The target was the EutP/PduV family GTP-binding protein from Streptococcus, possibly a single domain of it.

Target sequence: MKKRILVVGPGDSGKREVIQFLEGRREIKLIESIVYGSRTIYVPDSYLRSPGMKKHIIATQQNAYCIVMLLPSDRNYRVYSPNFAQVFRIPSLGVIVHHSEQLENNTTDCLLELRETGVNELIELDLEDYDTYVALLEKIKNLKEGNQ

Starting nanobody (both chains numbered sequentially): EVQLVESGGGLVQPGGSLRLSCAASGVTSSNYMMGWFRQAPGKGREFVATHISINLFRRTNYADSVKGRFTISRDNAGNSVYLQMNSLRAEDTAVYYCLFMGFSSTDPANNGDYWGQGTQVTVSS

Here is the predicted structure of the unmutated complex.
Amino acid sequence: MKKRILVVGPGDSGKREVIQFLEGRREIKLIESIVYGSRTIYVPDSYLRSPGMKKHIIATQQNAYCIVMLLPSDRNYRVYSPNFAQVFRIPSLGVIVHHSEQLENNTTDCLLELRETGVNELIELDLEDYDTYVALLEKIKNLKEGNQ
Amino acid sequence: EVQLVESGGGLVQPGGSLRLSCAASGVTSSNYMMGWFRQAPGKGREFVATHISINLFRRTNYADSVKGRFTISRDNAGNSVYLQMNSLRAEDTAVYYCLFMGFSSTDPANNGDYWGQGTQVTVSS
């Protein structure tokens, strides 16, 4: 089976937008279970909220070459536990996600949270700025090639 | 390998000003967060002000409690950051720590978290 990009994140983290971009199509069906696309693996946000469900995310890495961890900058709670990224044997990319209509956000808090998870690399994404999606794709490509 | 030295703390009256400095050595990464956190007695360490340089983004962030009163800046070489603290209040009393958080896939010494020793700021009449 071709290995894919594992995409995780809470609700309103831009998972749909990111998956649409990476799959290169607007029509995607996202349900409350893990969904295998051509290039991506979607994980529902409910899997992050339940300790018992995180083991299913970890098992999914067998079909992935990297994990992309989305973190919205306007969240009001901690999404990822310390060392979350360190349990994966594949490269991890933390992505701080900004909604274009925000006048201000606290990127520092997002950096601190993602750093505590042990992510290998970190970028920012503006959901309304196409150049930031291109930068995301380039980083993912670099992770895939470095993992060879 | 990254080392941080804070200075500029002291005793000041309410309404006064102080300027903190953090000199960094060993910085080679262009991707980093650098700034100030503080810890008051009996409390956890809290964010104050940061300068962030990550890929396509250059940002400064401030805690709500200090916005409009504190200003973070850095020198032209990017090896030092400063915190200008104006209109100081008693609740600003804390040990202020400089943080460097580096992101480098090619230099492990610049892919880590480094804290300074701390400098005391006391706001008291």
């Amino acid at each position: 089976m071709k290995k894919r990009i594992l995409v995780v994140g809470p609700g309103d983290s831009g998972k749909r937008e990111v998956i649409q971009f990476l799959e290169g199509r607007r029509e995607i069906k996202l349900i409350e279970s893990i969904v295998y696309g051509s290039r991506t693996i979607y994980v529902p946000d409910s899997y992050l909220r339940s300790p018992g469900m995180k083991k299913h995310i970890i098992a999914t890495q067998q079909n992935a070459y990297c994990i992309v961890m989305l973190l919205p900058s306007d969240r009001n709670y901690r999404v990822y536990s310390p060392n979350f990224a360190q349990v994966f044997r594949i490269p991890s990319l933390g992505v701080i996600v900004h909604h274009s209509e925000q006048l201000e956000n606290n990127t520092t808090d997002c950096l601190l949270e993602l750093r505590e998870t042990g992510v290998n690399e970190l970028i920012e994404l503006d959901l309304e700025d196409y150049d930031t999606y291109v930068a995301l794709l380039e980083k993912i490509k670099n992770l895939k090639e470095g993992n060879q | 390998e990254v080392q941080l030295v804070e200075s500029g703390g002291g005793l000041v009256q309410p309404g006064g000003s102080l300027r903190l400095s953090c000199a960094a050595s060993g910085v080679t990464s262009s991707n980093y967060m650098m700034g100030w956190f503080r810890q008051a007695p009996g409390k956890g360490r809290e964010f104050v002000a940061t300068h962030i340089s990550i890929n396509l983004f250059r940002r400064t962030n401030y805690a709500d409690s200090v916005k409009g009163r504190f200003t973070i800046s850095r020198d032209n070489a990017g090896n030092s950051v400063y915190l200008q603290m104006n209109s100081l209040r008693a609740e600003d009393t804390a040990v202020y720590y400089c943080l460097f958080m580096g992101f480098s896939s090619t230099d492990p010494a610049n892919n880590g978290d480094y804290w300074g020793q701390g400098t005391q700021v006391t706001v008291s009449s």

All structures and binding changes described here were computed predictions, not experimental observations.

## Mutant 1: P108G

With P108G, the binder was predicted to grip the target about as well as the starting design, which remained the incumbent. Neither proline nor glycine made steady target contact from this CDR3 position, and the small contact shifts elsewhere apparently mattered little.

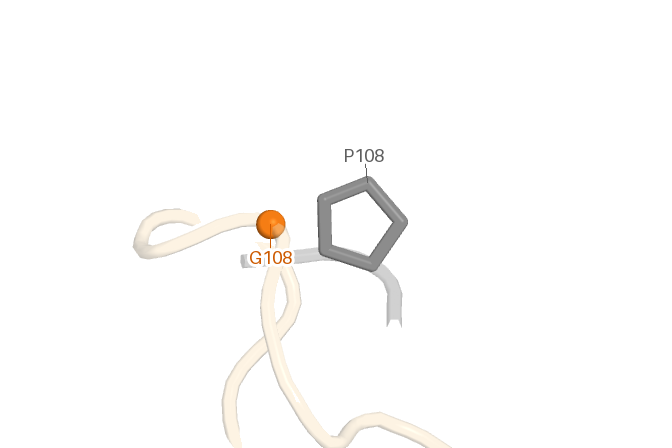
P108G, with no target residue near enough to draw; close-ups show old side chains in gray, new ones in orange and target residues in blue. Throughout, dashed lines are the polar contacts of just the one model drawn; the description keeps to bonds found in a majority of the models.

## Mutant 2: N55K

Against the incumbent, N55K was predicted to leave a far poorer binder and was dropped. In CDR2, N55 had only grazed target L122, I123 and K139. The mutant had no reliable pose, so its contacts were unknown, but a long, positive side chain near K139 may have caused crowding or repulsion.

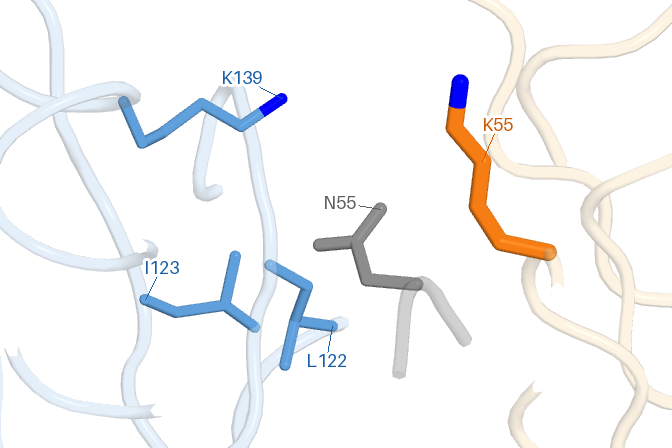
N55K laid onto the incumbent's pose, beside target L122, I123 and K139.

## Mutant 3: I52Y, R59F, F103Y

When I52Y, R59F and F103Y were introduced, the predicted verdict was severe impairment, and the incumbent stayed. Binder I52 (CDR2) and F103 (CDR3) had both packed against target L111, while R59 (CDR2) hydrogen-bonded to target H98 and formed a salt bridge with E124. Phenylalanine could supply neither polar interaction, and the tyrosines added bulk and hydroxyl groups near a hydrophobic surface. No dependable pose emerged, and no single change could be blamed.

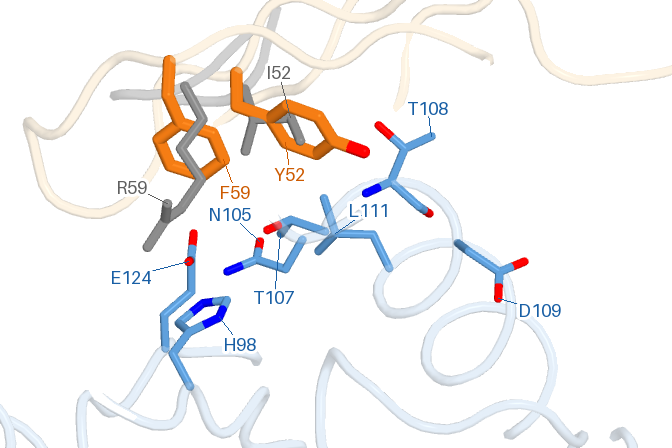
R59F and I52Y laid onto the incumbent's pose, near target H98, T107, L111 and E124.

## Mutant 4: I54L

The I54L mutant's predicted affinity was higher than the incumbent's, and it took over. In CDR2, I54 had rested on the target strand at L122 and I123, whereas leucine packed against E124. Leucine branches one carbon farther from the backbone, a shape that may have suited this strand better at the same size and hydrophobicity.

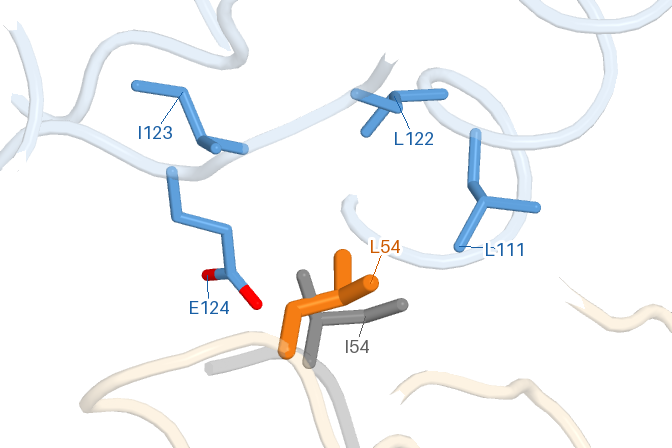
I54L beside target L111, L122, I123 and E124.

## Mutant 5: S105R

With S105R, the binder gripped the target less well in the model, and the change was discarded. In CDR3, S105 had merely brushed target E121. Arginine lay along target G118, V119 and N120, hydrogen-bonding to the G118 backbone, and binder S104 and T106 gained hydrogen bonds to E121. However, binder M33 and F47 lost their packing on target T108, and F37 lost target L112. The new loop contacts seemed to come at the expense of packing on the helix.

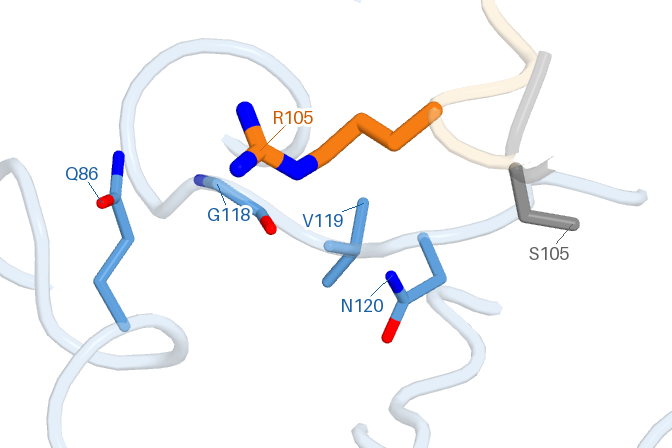
S105R near target G118, V119 and N120, with the old binder laid onto the new pose.

## Mutant 6: T50H

Against the incumbent, T50H was predicted to make a much weaker binder and was rejected. Binder T50, in CDR2, had hydrogen-bonded to target T108. Histidine can also form hydrogen bonds, but its ring was probably too large for a site suited to a small hydroxyl side chain. The model gave no trustworthy pose to check this against.

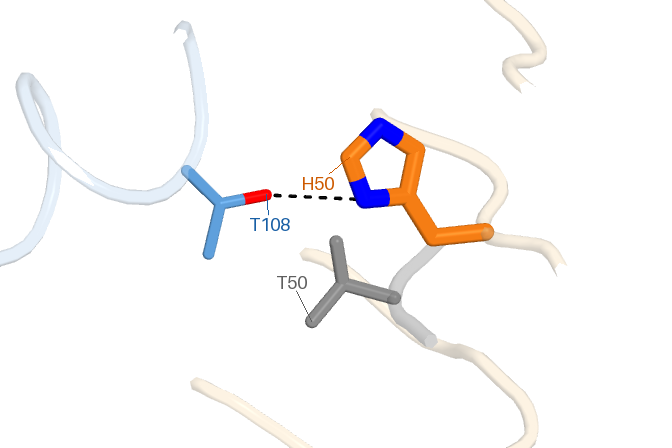
T50H beside target T108.

## Mutant 7: L54I, L56I, M101L

Once L54I, L56I and M101L were introduced, the computed verdict was a large loss, and none was kept. In CDR2, L54 had packed on target E124, and L56 on D131, T132 and A135; in CDR3, M101 had lain against target L111 and R115. All the replacements were hydrophobic, suggesting that shape mattered, though the pose was too uncertain to show how. L54I undid an earlier gain, but the starting design had docked with isoleucine there, so it seemed insufficient as an explanation.

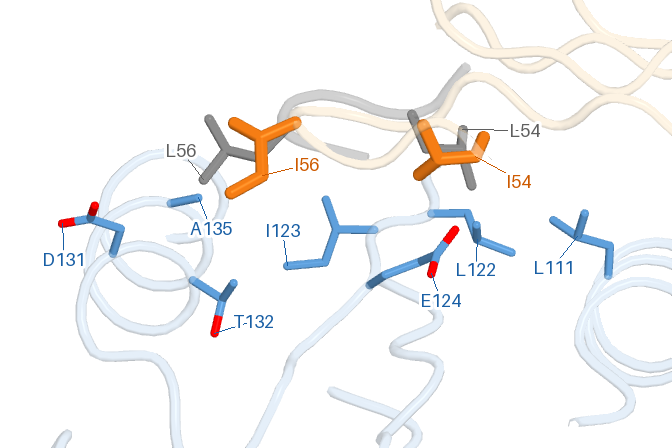
L54I and L56I near target L122, E124, D131, T132 and A135.

## Mutant 8: S105L

The S105L mutant's predicted affinity seemed about level with the incumbent's, so it was not adopted. Where serine had hardly reached target E121, leucine packed against both N120 and E121. Binder Y62 gained a backbone hydrogen bond to target N106, but M33 and N61 each gave up an interaction with target T108. Gains and losses may have cancelled.

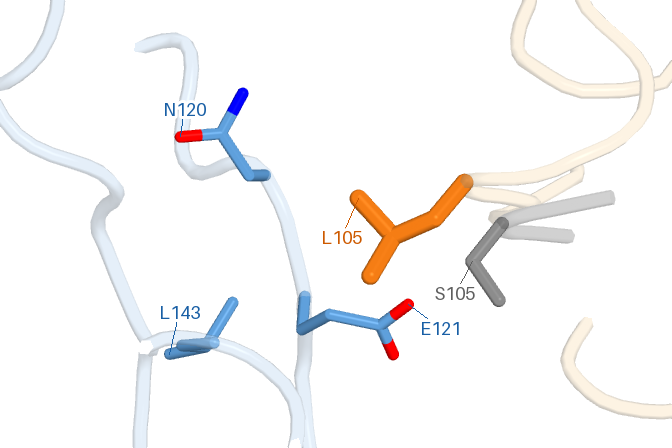
S105L beside target N120, E121 and L143.

## Mutant 9: S105L, N110Q, G112R

With S105L, N110Q and G112R, all in CDR3, the binder was predicted to grip better and became the incumbent. Unlike serine, L105 packed on target N120, E121 and L143, and its backbone hydrogen-bonded to E121. Q110 skimmed target R115, where N110 had made no steady contact. R112 kept glycine's backbone hydrogen bond to R115, and binder N111 gained one.

Since S105L alone had been neutral, the gain presumably needed at least one of the other changes, perhaps to settle the loop's conformation.

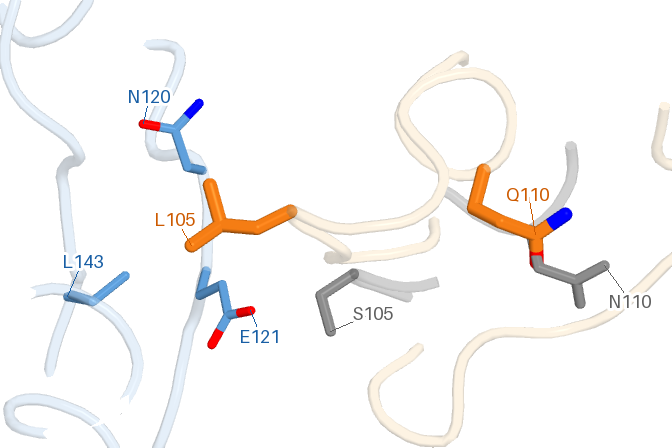
S105L and N110Q, with target N120, E121 and L143.

## Mutant 10: R59L

Against the incumbent, R59L was predicted to leave a far worse binder and was set aside. R59 had hydrogen-bonded to target H98 and the L103 backbone, packed on T107 and E124, and paired with E124's negative charge. Leucine offered no charge or side-chain hydrogen bonds, and no credible pose was found. This isolated change suggested that the polar network was important, and that losing it could have sufficed to undermine mutant 3.

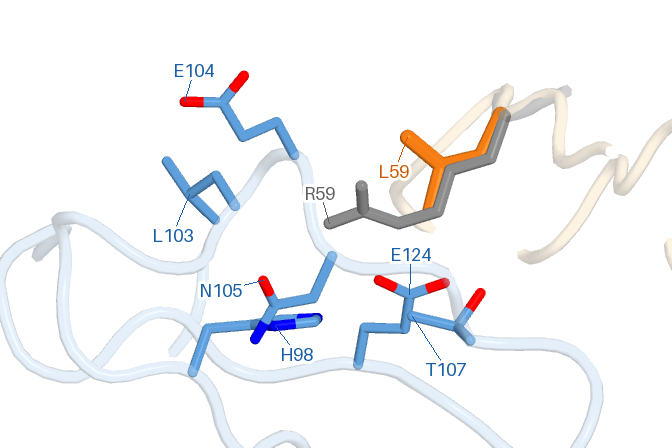
R59L laid onto the incumbent's pose, near target H98, L103, T107 and E124.

## Mutant 11: L54I, N55T, S104T

When L54I, N55T and S104T were introduced, the predicted verdict was impairment, and the incumbent stood. Binder position 54 kept target L122 but exchanged E124 for I123. N55 had packed on I123, which T55 only grazed, while position 104 in CDR3 stayed marginal near target E121. Binder R59 also lost packing on target T107 and E124, although M33 and N61 regained contacts with T108. The decline fitted the earlier preference for leucine at 54, but the other changes may have contributed.

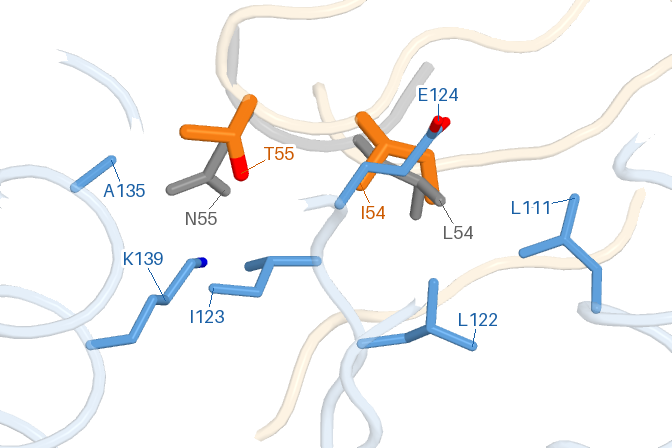
L54I and N55T near target L122, I123, E124, A135 and K139.

## Mutant 12: F103W

The F103W mutant's computed affinity exceeded the incumbent's, and the change was carried forward. Tryptophan touched the same target residues as phenylalanine: L111, R115, E121 and L122. Its larger ring may have filled this space between helix and strand more fully. Binder N31, in CDR1, gained a hydrogen bond to target E121, while L105 lost its contacts with N120 and E121.

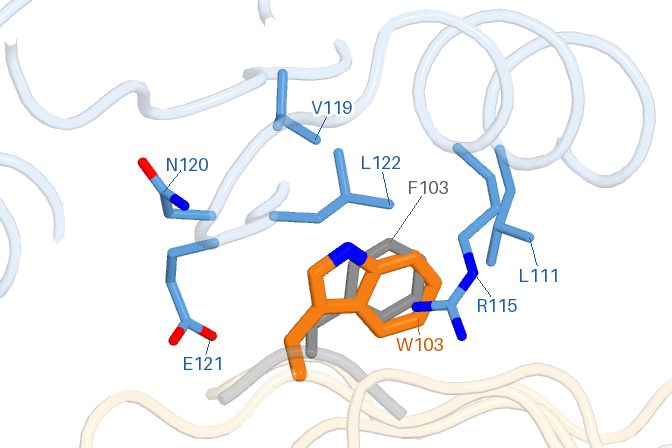
F103W among target L111, R115, E121 and L122.

## Mutant 13: M101L

With M101L, the binder's predicted grip was about the same, and methionine was retained. M101 had packed on target L112 and R115, whereas leucine kept only R115. This tolerance, though seen in a later design, pointed toward L56I or the combination of changes as the problem in mutant 7.

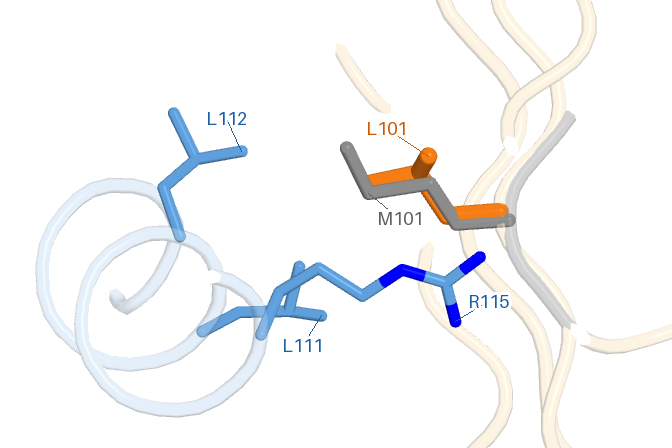
M101L beside target L111, L112 and R115.

## Mutant 14: I52R, M101E, R112K

Against the incumbent, I52R, M101E and R112K were predicted to give a far poorer binder and were dropped. Binder I52 had packed on target L111, and M101 on target L112 and R115, so charges replaced hydrophobic side chains beside leucines, a plausible cost. Binder R112 had held R115 through its backbone, which lysine could also do in principle. Without a reliable pose, the effects could not be separated.

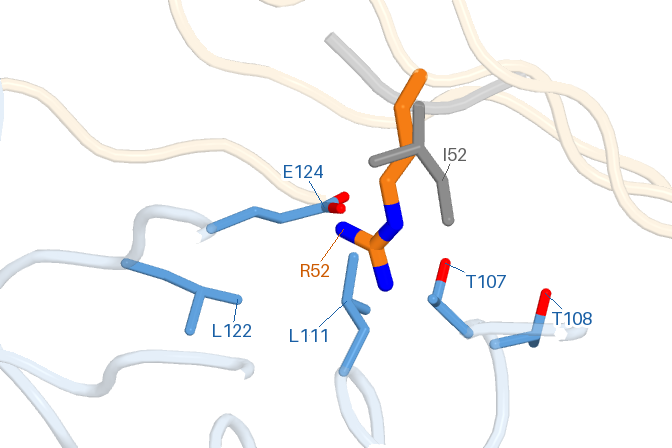
I52R laid onto the incumbent's pose, near target T107, T108, L111, L122 and E124.

## Mutant 15: L54K, F57N, L105T

Once L54K, F57N and L105T were introduced, the modelled verdict was severe impairment, and the incumbent remained. Binder L54 had packed on target L122 and E124, F57 (CDR2) on target L103, E124 and T132, and L105 on target N142 and L143. Each became more polar, probably eroding hydrophobic packing, but no dependable pose showed which mattered most.

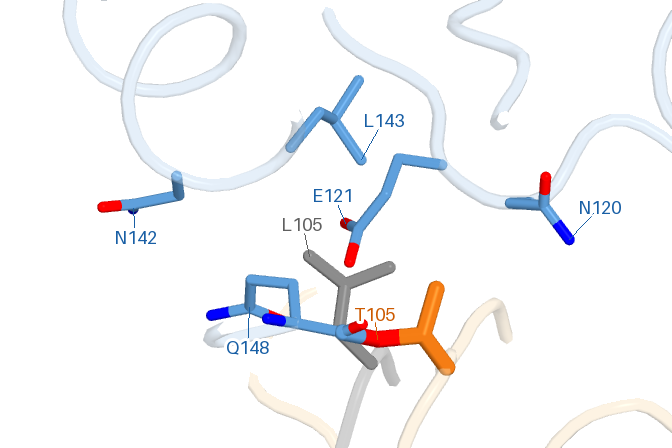
L105T near target N120, E121, N142 and L143.

## What the predictions favored

The best design was mutant 12, carrying I54L, F103W, S105L, N110Q and G112R, and it was predicted to bind far better than the start.

Final sequence: EVQLVESGGGLVQPGGSLRLSCAASGVTSSNYMMGWFRQAPGKGREFVATHISLNLFRRTNYADSVKGRFTISRDNAGNSVYLQMNSLRAEDTAVYYCLFMGWSLTDPAQNRDYWGQGTQVTVSS

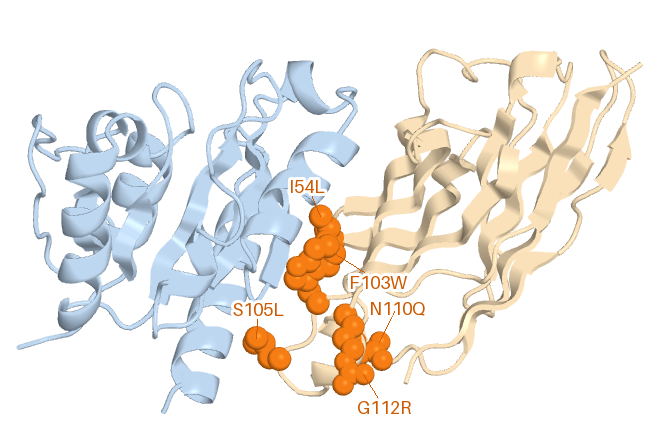
The final complex, with the target in pale blue, the binder in pale orange and side chains that differ from the start as orange spheres.

The predictions favored hydrophobic cover for target L111 and L112, supplied by binder M33, F37, I52, M101 and W103. Tryptophan was preferred over phenylalanine at 103, while leucine could replace methionine at 101. Along target L122, E124 and the helix bearing T132, the favored set was binder L54, L56 and F57, with leucine preferred over isoleucine at 54.

Polar anchors completed the modelled interface. Target E124 called for arginine at binder position 59, and target T108 for the small T50, supported by N61. Target R115 was held by a salt bridge from binder D113 and by the CDR3 backbone at 102, 111 and 112. Leucine at 105 helped, if at all, only alongside Q110 and R112.

The predictions argued against removing the binder's R59, placing histidine at 50, or introducing lysine at 55 or arginine at 105. On weaker evidence from combined changes, they also disfavored making its hydrophobic contact residues polar or charged.